The target was a Roadblock/LC7 domain-containing protein from the bacterial candidate phyla.

Target sequence: MNGQFSTITFTDAQIAKLEKFLNDFYTQTNVIWSILITNSGHLLVQRGFTNSFDVLTIAALTCNIFNSTMELAHIIGERNFSELFQEGSRVSLYYTALDGNYLLVSLFDDRTIPGVVKVASGEFSKNVKNILRKI

Starting nanobody, numbered sequentially: EVQLVESGGGVVQPGGSLRLSCAASGFTLGWYSMYWYRQAAGIERELIAYIDSYGDTYYVDSVKGRFTISRDNSENTMYLQMNSLRAEDTGLYYCATVLYIGGELMAVWGQGTLVTVSS

The two are predicted to dock like this:
Amino acid sequence: MNGQFSTITFTDAQIAKLEKFLNDFYTQTNVIWSILITNSGHLLVQRGFTNSFDVLTIAALTCNIFNSTMELAHIIGERNFSELFQEGSRVSLYYTALDGNYLLVSLFDDRTIPGVVKVASGEFSKNVKNILRKI
Amino acid sequence: EVQLVESGGGVVQPGGSLRLSCAASGFTLGWYSMYWYRQAAGIERELIAYIDSYGDTYYVDSVKGRFTISRDNSENTMYLQMNSLRAEDTGLYYCATVLYIGGELMAVWGQGTLVTVSS
């Protein structure tokens, strides 16, 4: 039983790289905030104006929303969806799946557009892939 | 509750084939990247293949073209088809994933299934 689980840790250098890439993403896109979370809903890094939001509850809810789309994909015979866009009247959410176990979730308003967020999310995904593929 | 169980290991001759299974319980296997590792005697576990939640696969060079990873989400099971087996493929094969358990991000491992390639 003791060999059935082992802790995943990121070094301080790895966390600093994740934070730098997320900061570059934030600066490039003008999103309100972005969070990098596990597919179990746990927060790794965050950037932006998060103080007025319950980020931990948002992480759990957005994880559950995205995981439900993966179940839907299975039912309709599609590969898992890699992105999800929720358009609201004042704010919108953009989700990008990263390396299967992680999710980038960004909240934005009319200071940017979904196309910019989508392209930047793709570049973020490329930049962090080797850091996130640790076991 | 969370568990991975490997099966399908055995003794085969060089050039033979085996199919390993990794059955998951306590979580939905298709939502996560799933990994195959192997451990030869006296060596650290090494990653040999993974499949992400989108079905995209990765293989290390030493198994590329010979091994095929797949999964059946309706059976909550991952597979490793191993063809053209060589003596250096001998080892204990583990499946694994990454989950958040007990407030920590954890690698979750099965107990391993032994593959022996010998003449």
């Amino acid at each position: 039983m003791n060999g059935q689980f082992s802790t995943i840790t990121f070094t301080d250098a790895q966390i600093a790289k994740l934070e730098k890439f997320l900061n570059d993403f934030y600066t490039q896109t003008n999103v309100i905030w972005s969070i990098l979370i596990t597919n179990s809903g746990h927060l790794l890094v965050q950037r932006g104006f998060t103080n007025s939001f319950d980020v931990l509850t948002i992480a759990a809810l957005t994880c559950n929303i995205f995981n439900s789309t993966m179940e839907l994909a299975h039912i309709i015979g599609e590969r898992n969806f890699s992105e999800l866009f929720q358009e609201g009247s004042r704010v919108s959410l953009y989700y990008t799946a990263l390396d299967g176990n992680y999710l980038l979730v960004s909240l934005f308003d009319d200071r940017t557009i979904p196309g910019v967020v989508k392209v930047a999310s793709g570049e973020f995904s490329k930049n962090v892939k080797n850091i996130l593929r640790k076991i | 509750e969370v568990q991975l169980v490997e099966s399908g290991g055995g003794v085969v001759q060089p050039g033979g084939s085996l199919r390993l299974s990794c059955a998951a319980s306590g979580f939905t296997l298709g939502w996560y990247s799933m990994y195959w590792y192997r451990q030869a005697a006296g060596i650290e576990r090494e990653l040999i293949a993974y499949i992400d939640s989108y079905g995209d696969t990765y293989y290390v060079d030493s198994v590329k073209g010979r091994f095929t990873i797949s999964r059946d989400n309706s059976e909550n099971t991952m597979y490793l088809q191993m063809n053209s087996l060589r003596a250096e493929d001998t080892g204990l094969y583990y499946c694994a994933t990454v989950l958040y358990i007990g407030g920590e991000l954890m690698a979750v491992w099965g107990q391993g299934t032994l593959v022996t390639v010998s003449s």

All structures and mutation effects here were predicted by computation rather than measured.

## Design 1: Y35R and V98K

Mutating the binder with Y35R in CDR1 and V98K in CDR3 was predicted to be advantageous. R35 gave up the tyrosine's hydrogen bond to target N101, but both new side chains formed salt bridges with target D99 as the pose shifted. They also hydrogen-bonded to the target's C-terminal backbone, R35 at R133 and K98 at L132 and K134, and the lysine reached target Y102. Long, positive side chains probably suited this cluster of oxygen atoms. The design became the reference, the best so far and the base for further mutations.

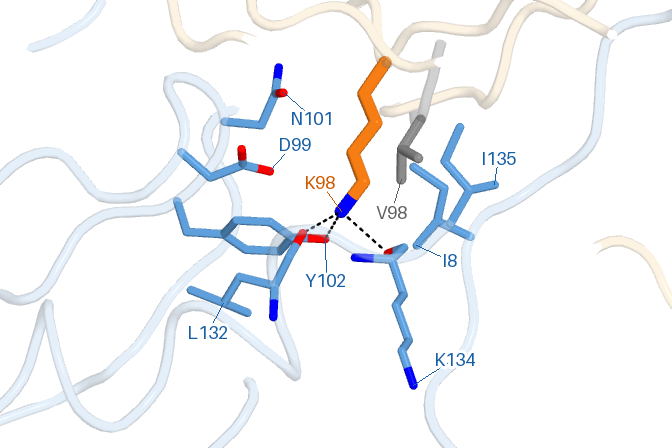
V98K near target I8, D99, Y102 and I135, with the old side chain gray, the new one orange and target residues blue. Here and below, any dashes link polar atoms that lie close in one sampled model; only those that persist from model to model count as bonds in the text.

## Design 2: S53D and A107V

S53D in CDR2 and A107V in CDR3 were predicted to be damaging. Aspartate preserved the hydrogen bond to target N80, while valine kept the backbone bond to target S6 but leaned on I8 instead of I135. Binder S33 lost its bond to the backbone of target D99, which may have contributed. The reference stood.

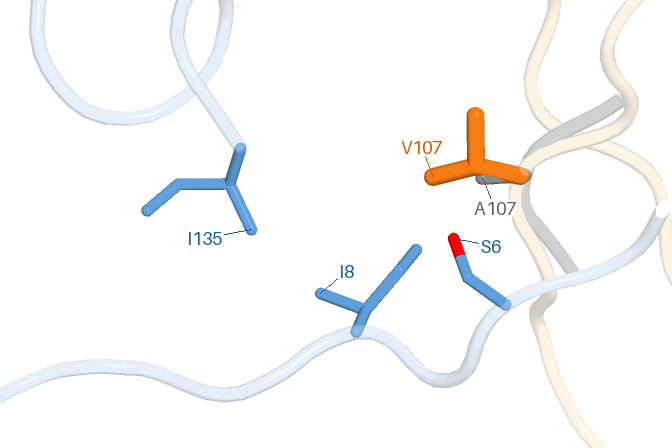
A107V beside target S6, I8 and I135.

## Design 3: W31Y and K98Q

The prediction for W31Y in CDR1 with K98Q was also damaging. Tyrosine still rested against target H74, without the backbone bond to N80. Glutamine bonded to target N101 and Y102 but lost the D99 salt bridge and the C-terminal backbone bonds, suggesting that a neutral amide was a poor substitute for lysine.

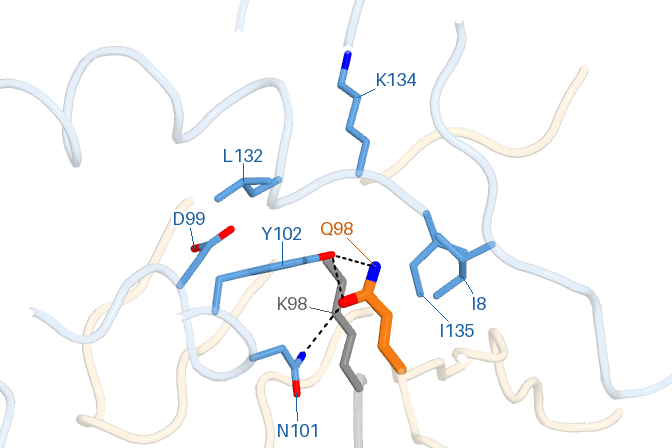
K98Q among target D99, N101, Y102, L132 and K134.

## Design 4: A96F, M106H and V108I

Together, the CDR3 mutations A96F, M106H and V108I were predicted to be damaging. In the reference, A96 grazed target I135, M106 lay along target F5 to T7, and V108 touched target F5. The mutant could not be placed reliably, so its contacts offered no explanation.

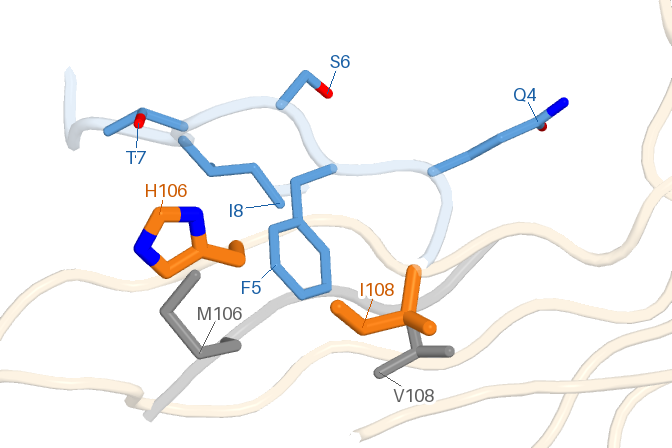
M106H and V108I along target Q4 to I8.

## Design 5: W31S and A107T

Pairing W31S with A107T was predicted to be severely damaging. No dependable binding arrangement emerged. The tryptophan had covered target H74 and the alanine had sat against target I135, so polar replacements may have weakened either patch.

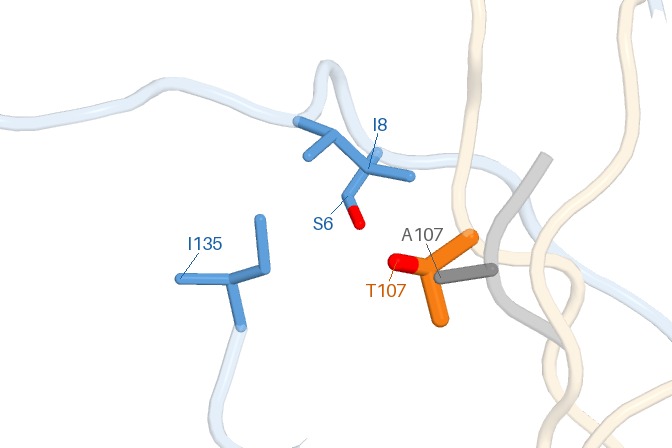
A107T with target S6, I8 and I135.

## Design 6: Y100T and L105T

Two CDR3 mutations, Y100T and L105T, came out as advantageous in the prediction. T100 kept the tyrosine's contact with target S40 and added a hydrogen bond to N39. T105 traded leucine's packing against target I8, T38, N101 and Y102 for hydrogen bonds to N39 and S40. Small hydroxyl side chains plausibly suited this polar loop, and both entered the reference.

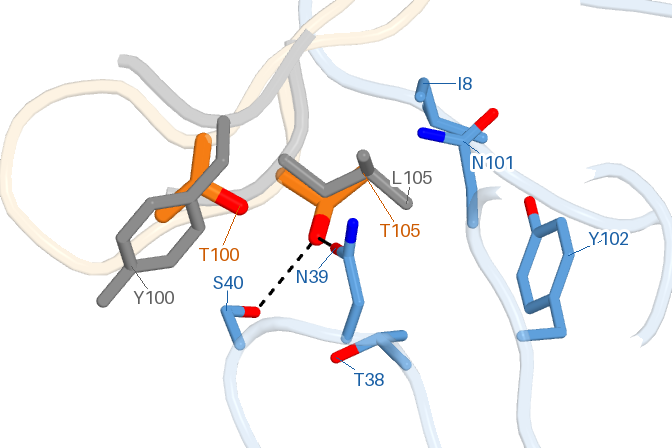
Y100T and L105T near target I8, T38, N39 and S40.

## Design 7: T100Y and G103Y

Restoring tyrosine through T100Y, alongside G103Y in CDR3, was predicted to be damaging. Packing replaced the hydrogen bond to target N39, while binder position 103 still only brushed target S40 and H42. This hinted that T100 was useful, although losing glycine's flexibility could also have mattered.

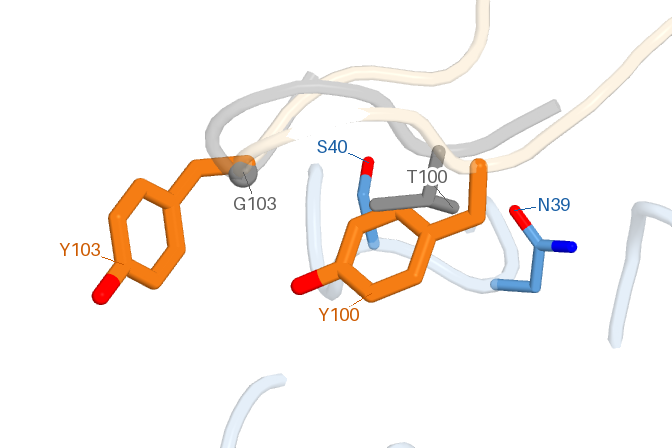
T100Y and G103Y beside target N39 and S40.

## Design 8: R35T, Y54G and V108Y

Heavy damage was predicted for R35T, Y54G and V108Y, which spanned all three CDRs. The mutant's placement was uncertain. Threonine was probably too short to replace arginine at target D99, glycine lacked the ring that had lain against target N80 and S82, and tyrosine added bulk where valine had met target F5.

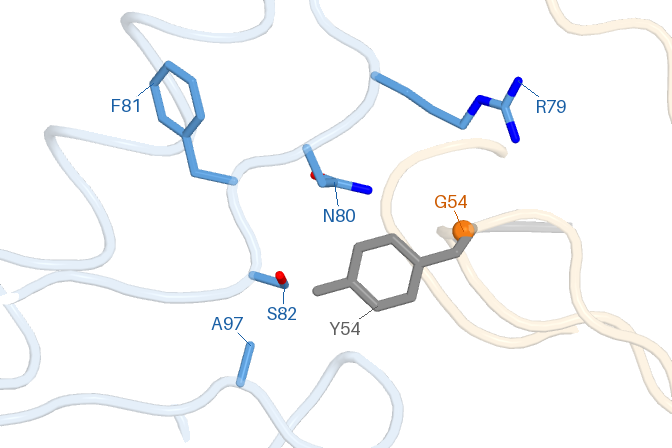
Y54G with target R79 to S82 and A97.

## Design 9: Y58F and E104K

Y58F in CDR2 and E104K in CDR3 were predicted to be tolerated, with essentially no change. Phenylalanine lay against target R133 as tyrosine had, suggesting that the hydroxyl was dispensable. Binder position 104 only skimmed target S40 with either charge. Neither mutation was carried forward.

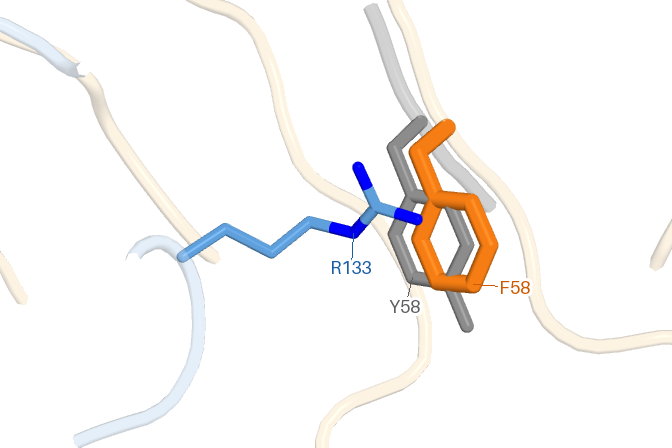
Y58F next to target R133.

## Design 10: S33H and K98Y

Combining S33H in CDR1 with K98Y was predicted to be highly damaging, and no trustworthy complex resulted. Serine had bonded to the backbone of target D99, while lysine had linked that residue's side chain to the target's C-terminal backbone. Rings may have fitted poorly into this polar network.

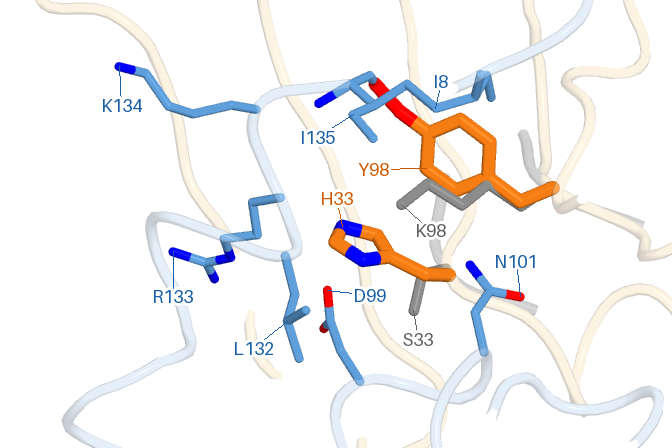
S33H and K98Y near target D99, N101 and L132 to I135.

## Design 11: D52G, Y54V and T105L

The CDR2 mutations D52G and Y54V, joined by T105L, were predicted to be advantageous. Leucine gave up threonine's hydrogen bonds and returned to target I8, T38, N101 and Y102. Valine shed the tyrosine's contacts along target R79 to S82, leaving only a light touch on R79, and binder position 52 had no lasting contact before or after. Binder S33 gained a bond to the side chain of target D99. Renewed hydrophobic packing may have helped, but no mutation was tested alone. All three passed into the reference.

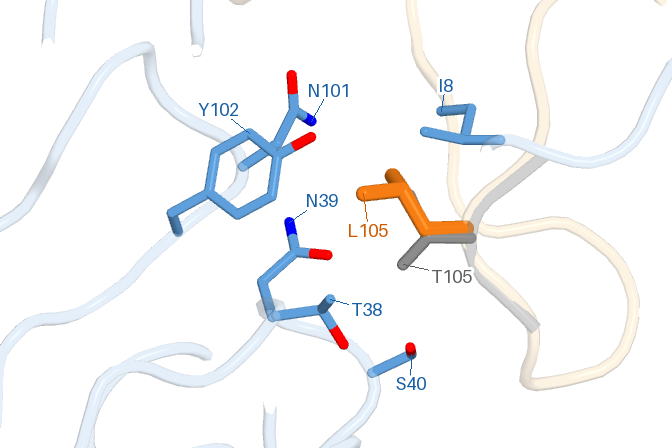
T105L among target I8, T38, N39, S40, N101 and Y102.

## Design 12: S53L and K98I

S53L with K98I proved strongly damaging in the prediction. Leucine packed more closely on target N80 and G100, and isoleucine maintained contact with target I8 and I135. However, lysine's hydrogen bonds to target Y102, L132 and K134 vanished. Nonpolar contact apparently could not replace them.

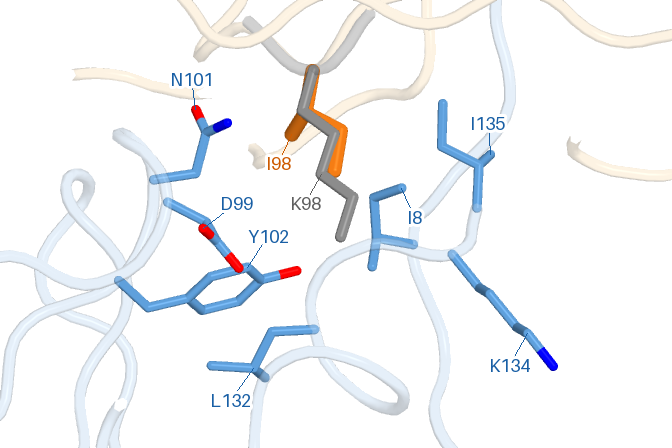
K98I surrounded by target I8, Y102, L132, K134 and I135.

## Design 13: R35Y, G103Q and A107Y

The set R35Y, G103Q and A107Y was predicted to be very damaging. Y35 reduced the salt bridge with target D99 to a hydrogen bond, and Q103 remained peripheral. Y107 kept alanine's contacts and bonded to the backbone of target I135, while the binder's framework Y37 lost hold of that residue. Lost charge and crowding at the target's terminus were both plausible causes.

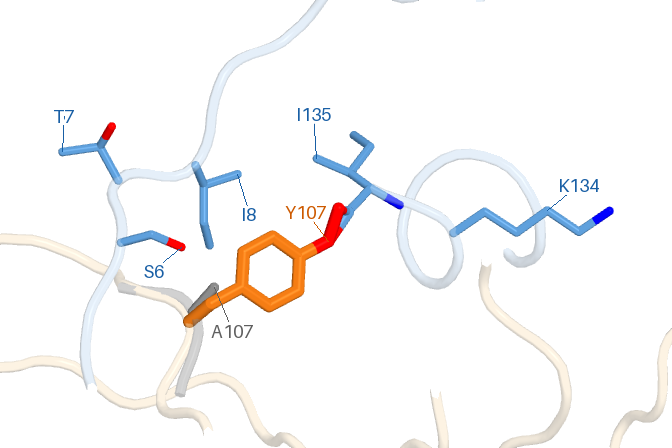
A107Y near target S6, I8, K134 and I135.

## Design 14: Y50E and M106Y

Y50E in CDR2, together with M106Y, was predicted to do severe damage. Glutamate formed a salt bridge with target R133, but put negative charge beside target D99, to which the original tyrosine had hydrogen-bonded. Repulsion may have outweighed the gain. Y106 retained methionine's contacts with target S6 and T7 and added F5.

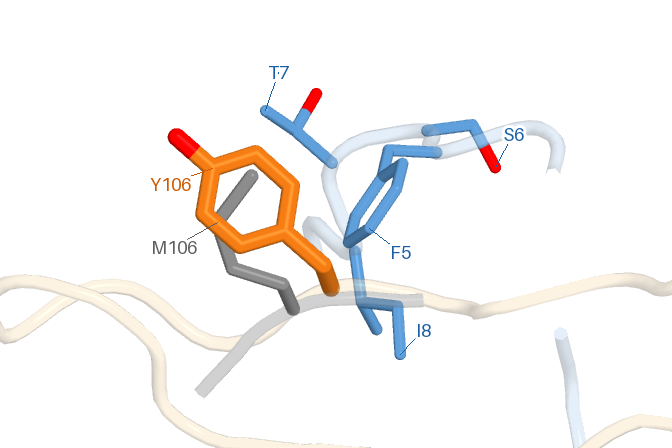
M106Y along target F5 to I8.

## Design 15: W31S, R35Q and A96N

With W31S, R35Q and A96N, the predicted effect was markedly damaging. Serine hardly reached target H74, where tryptophan had packed, and neither Q35 nor N96 engaged the target consistently. Arginine's salt bridge to target D99 disappeared and binder Y37 released target I135, suggesting a broader loosening.

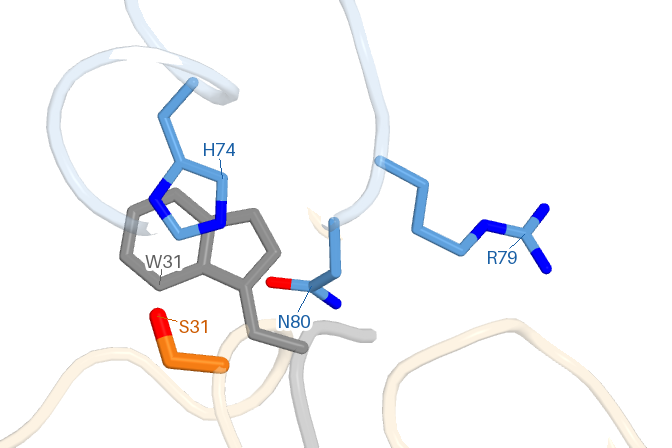
W31S with target H74, R79 and N80.

## Design 16: S33Y and L105N

S33Y and L105N were predicted to be severely damaging, leaving the binder's position unresolved. Tyrosine may have been too large for serine's place at target D99, and asparagine too polar for leucine's place against target I8 and Y102.

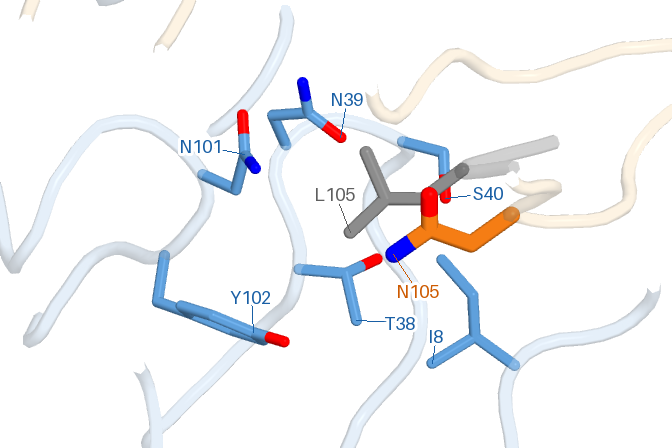
L105N near target I8, T38, N101 and Y102.

## Design 17: R35K and I101V

The prediction rated R35K, paired with I101V in CDR3, as highly damaging. Valine touched target F5 just as isoleucine had. Lysine stayed against target I135 but lost arginine's bonds to D99 and R133, and binder S33 and Y50 also lost bonds to target D99. Charge alone seemed insufficient here, perhaps because arginine's broad guanidinium group can bridge several partners.

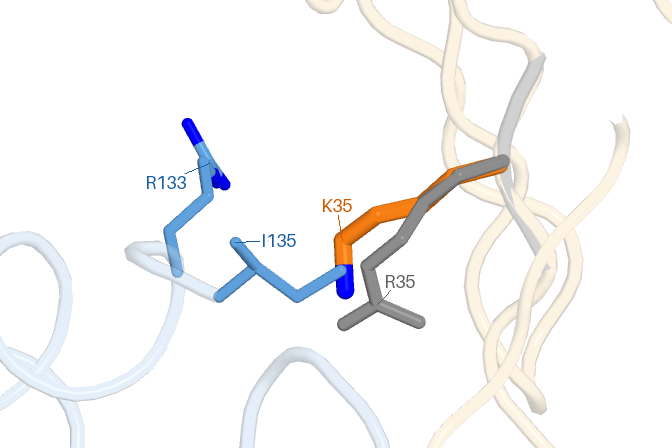
R35K near target R133 and I135, with the old binder overlaid on the new pose.

## Design 18: W31S, L105Y and V108Y

Introducing W31S, L105Y and V108Y was predicted to be strongly damaging. With no reliable complex, the cause remained unclear. The mutations removed the ring that had met target H74 and enlarged the side chains that had fitted against target I8 and F5.

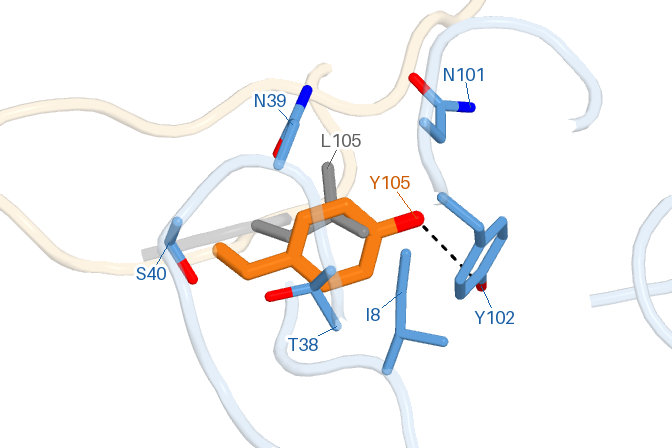
L105Y beside target I8, T38, N101 and Y102.

## What the predictions favored

Design 11 was best overall and ranked far above the start, carrying Y35R, D52G, Y54V, V98K and Y100T.

Its sequence: EVQLVESGGGVVQPGGSLRLSCAASGFTLGWYSMRWYRQAAGIERELIAYIGSVGDTYYVDSVKGRFTISRDNSENTMYLQMNSLRAEDTGLYYCATKLTIGGELMAVWGQGTLVTVSS

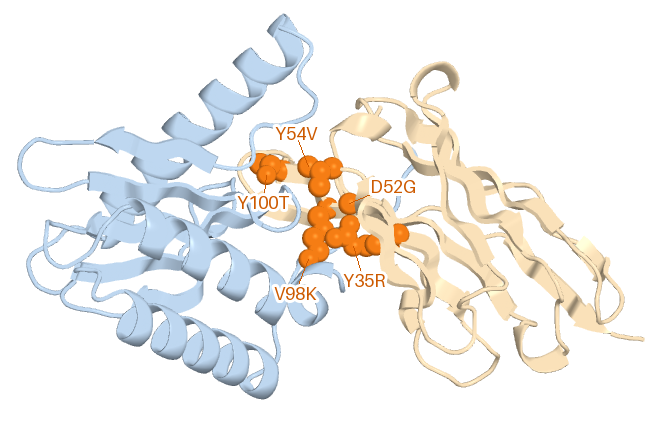
The final complex, with the target pale blue, the binder pale orange and side chains differing from the start as orange spheres.

Above all, the predictions favored a polar network around the target's D99 and C-terminus. On the binder, this meant arginine at 35 for the salt bridge, lysine at 98 for backbone hydrogen bonds, and support from a small S33 and the tyrosines Y37 and Y50.

They also favored CDR3 lying along the target's N-terminal strand, with binder A107 and the adjoining W109 making backbone bonds to target S6 and Q4. A small hydroxyl side chain at binder position 100 appeared to suit target N39, and both leucine and threonine at binder position 105 featured in improved designs. Aromatic rings at binder positions 31 and 58 rested on target H74 and R133.

Because mutations always came in groups, individual effects remained inferences. Within that limit, the predictions argued against replacing binder R35 or K98, shrinking W31, enlarging S33 or A107, or placing an acidic side chain beside target D99.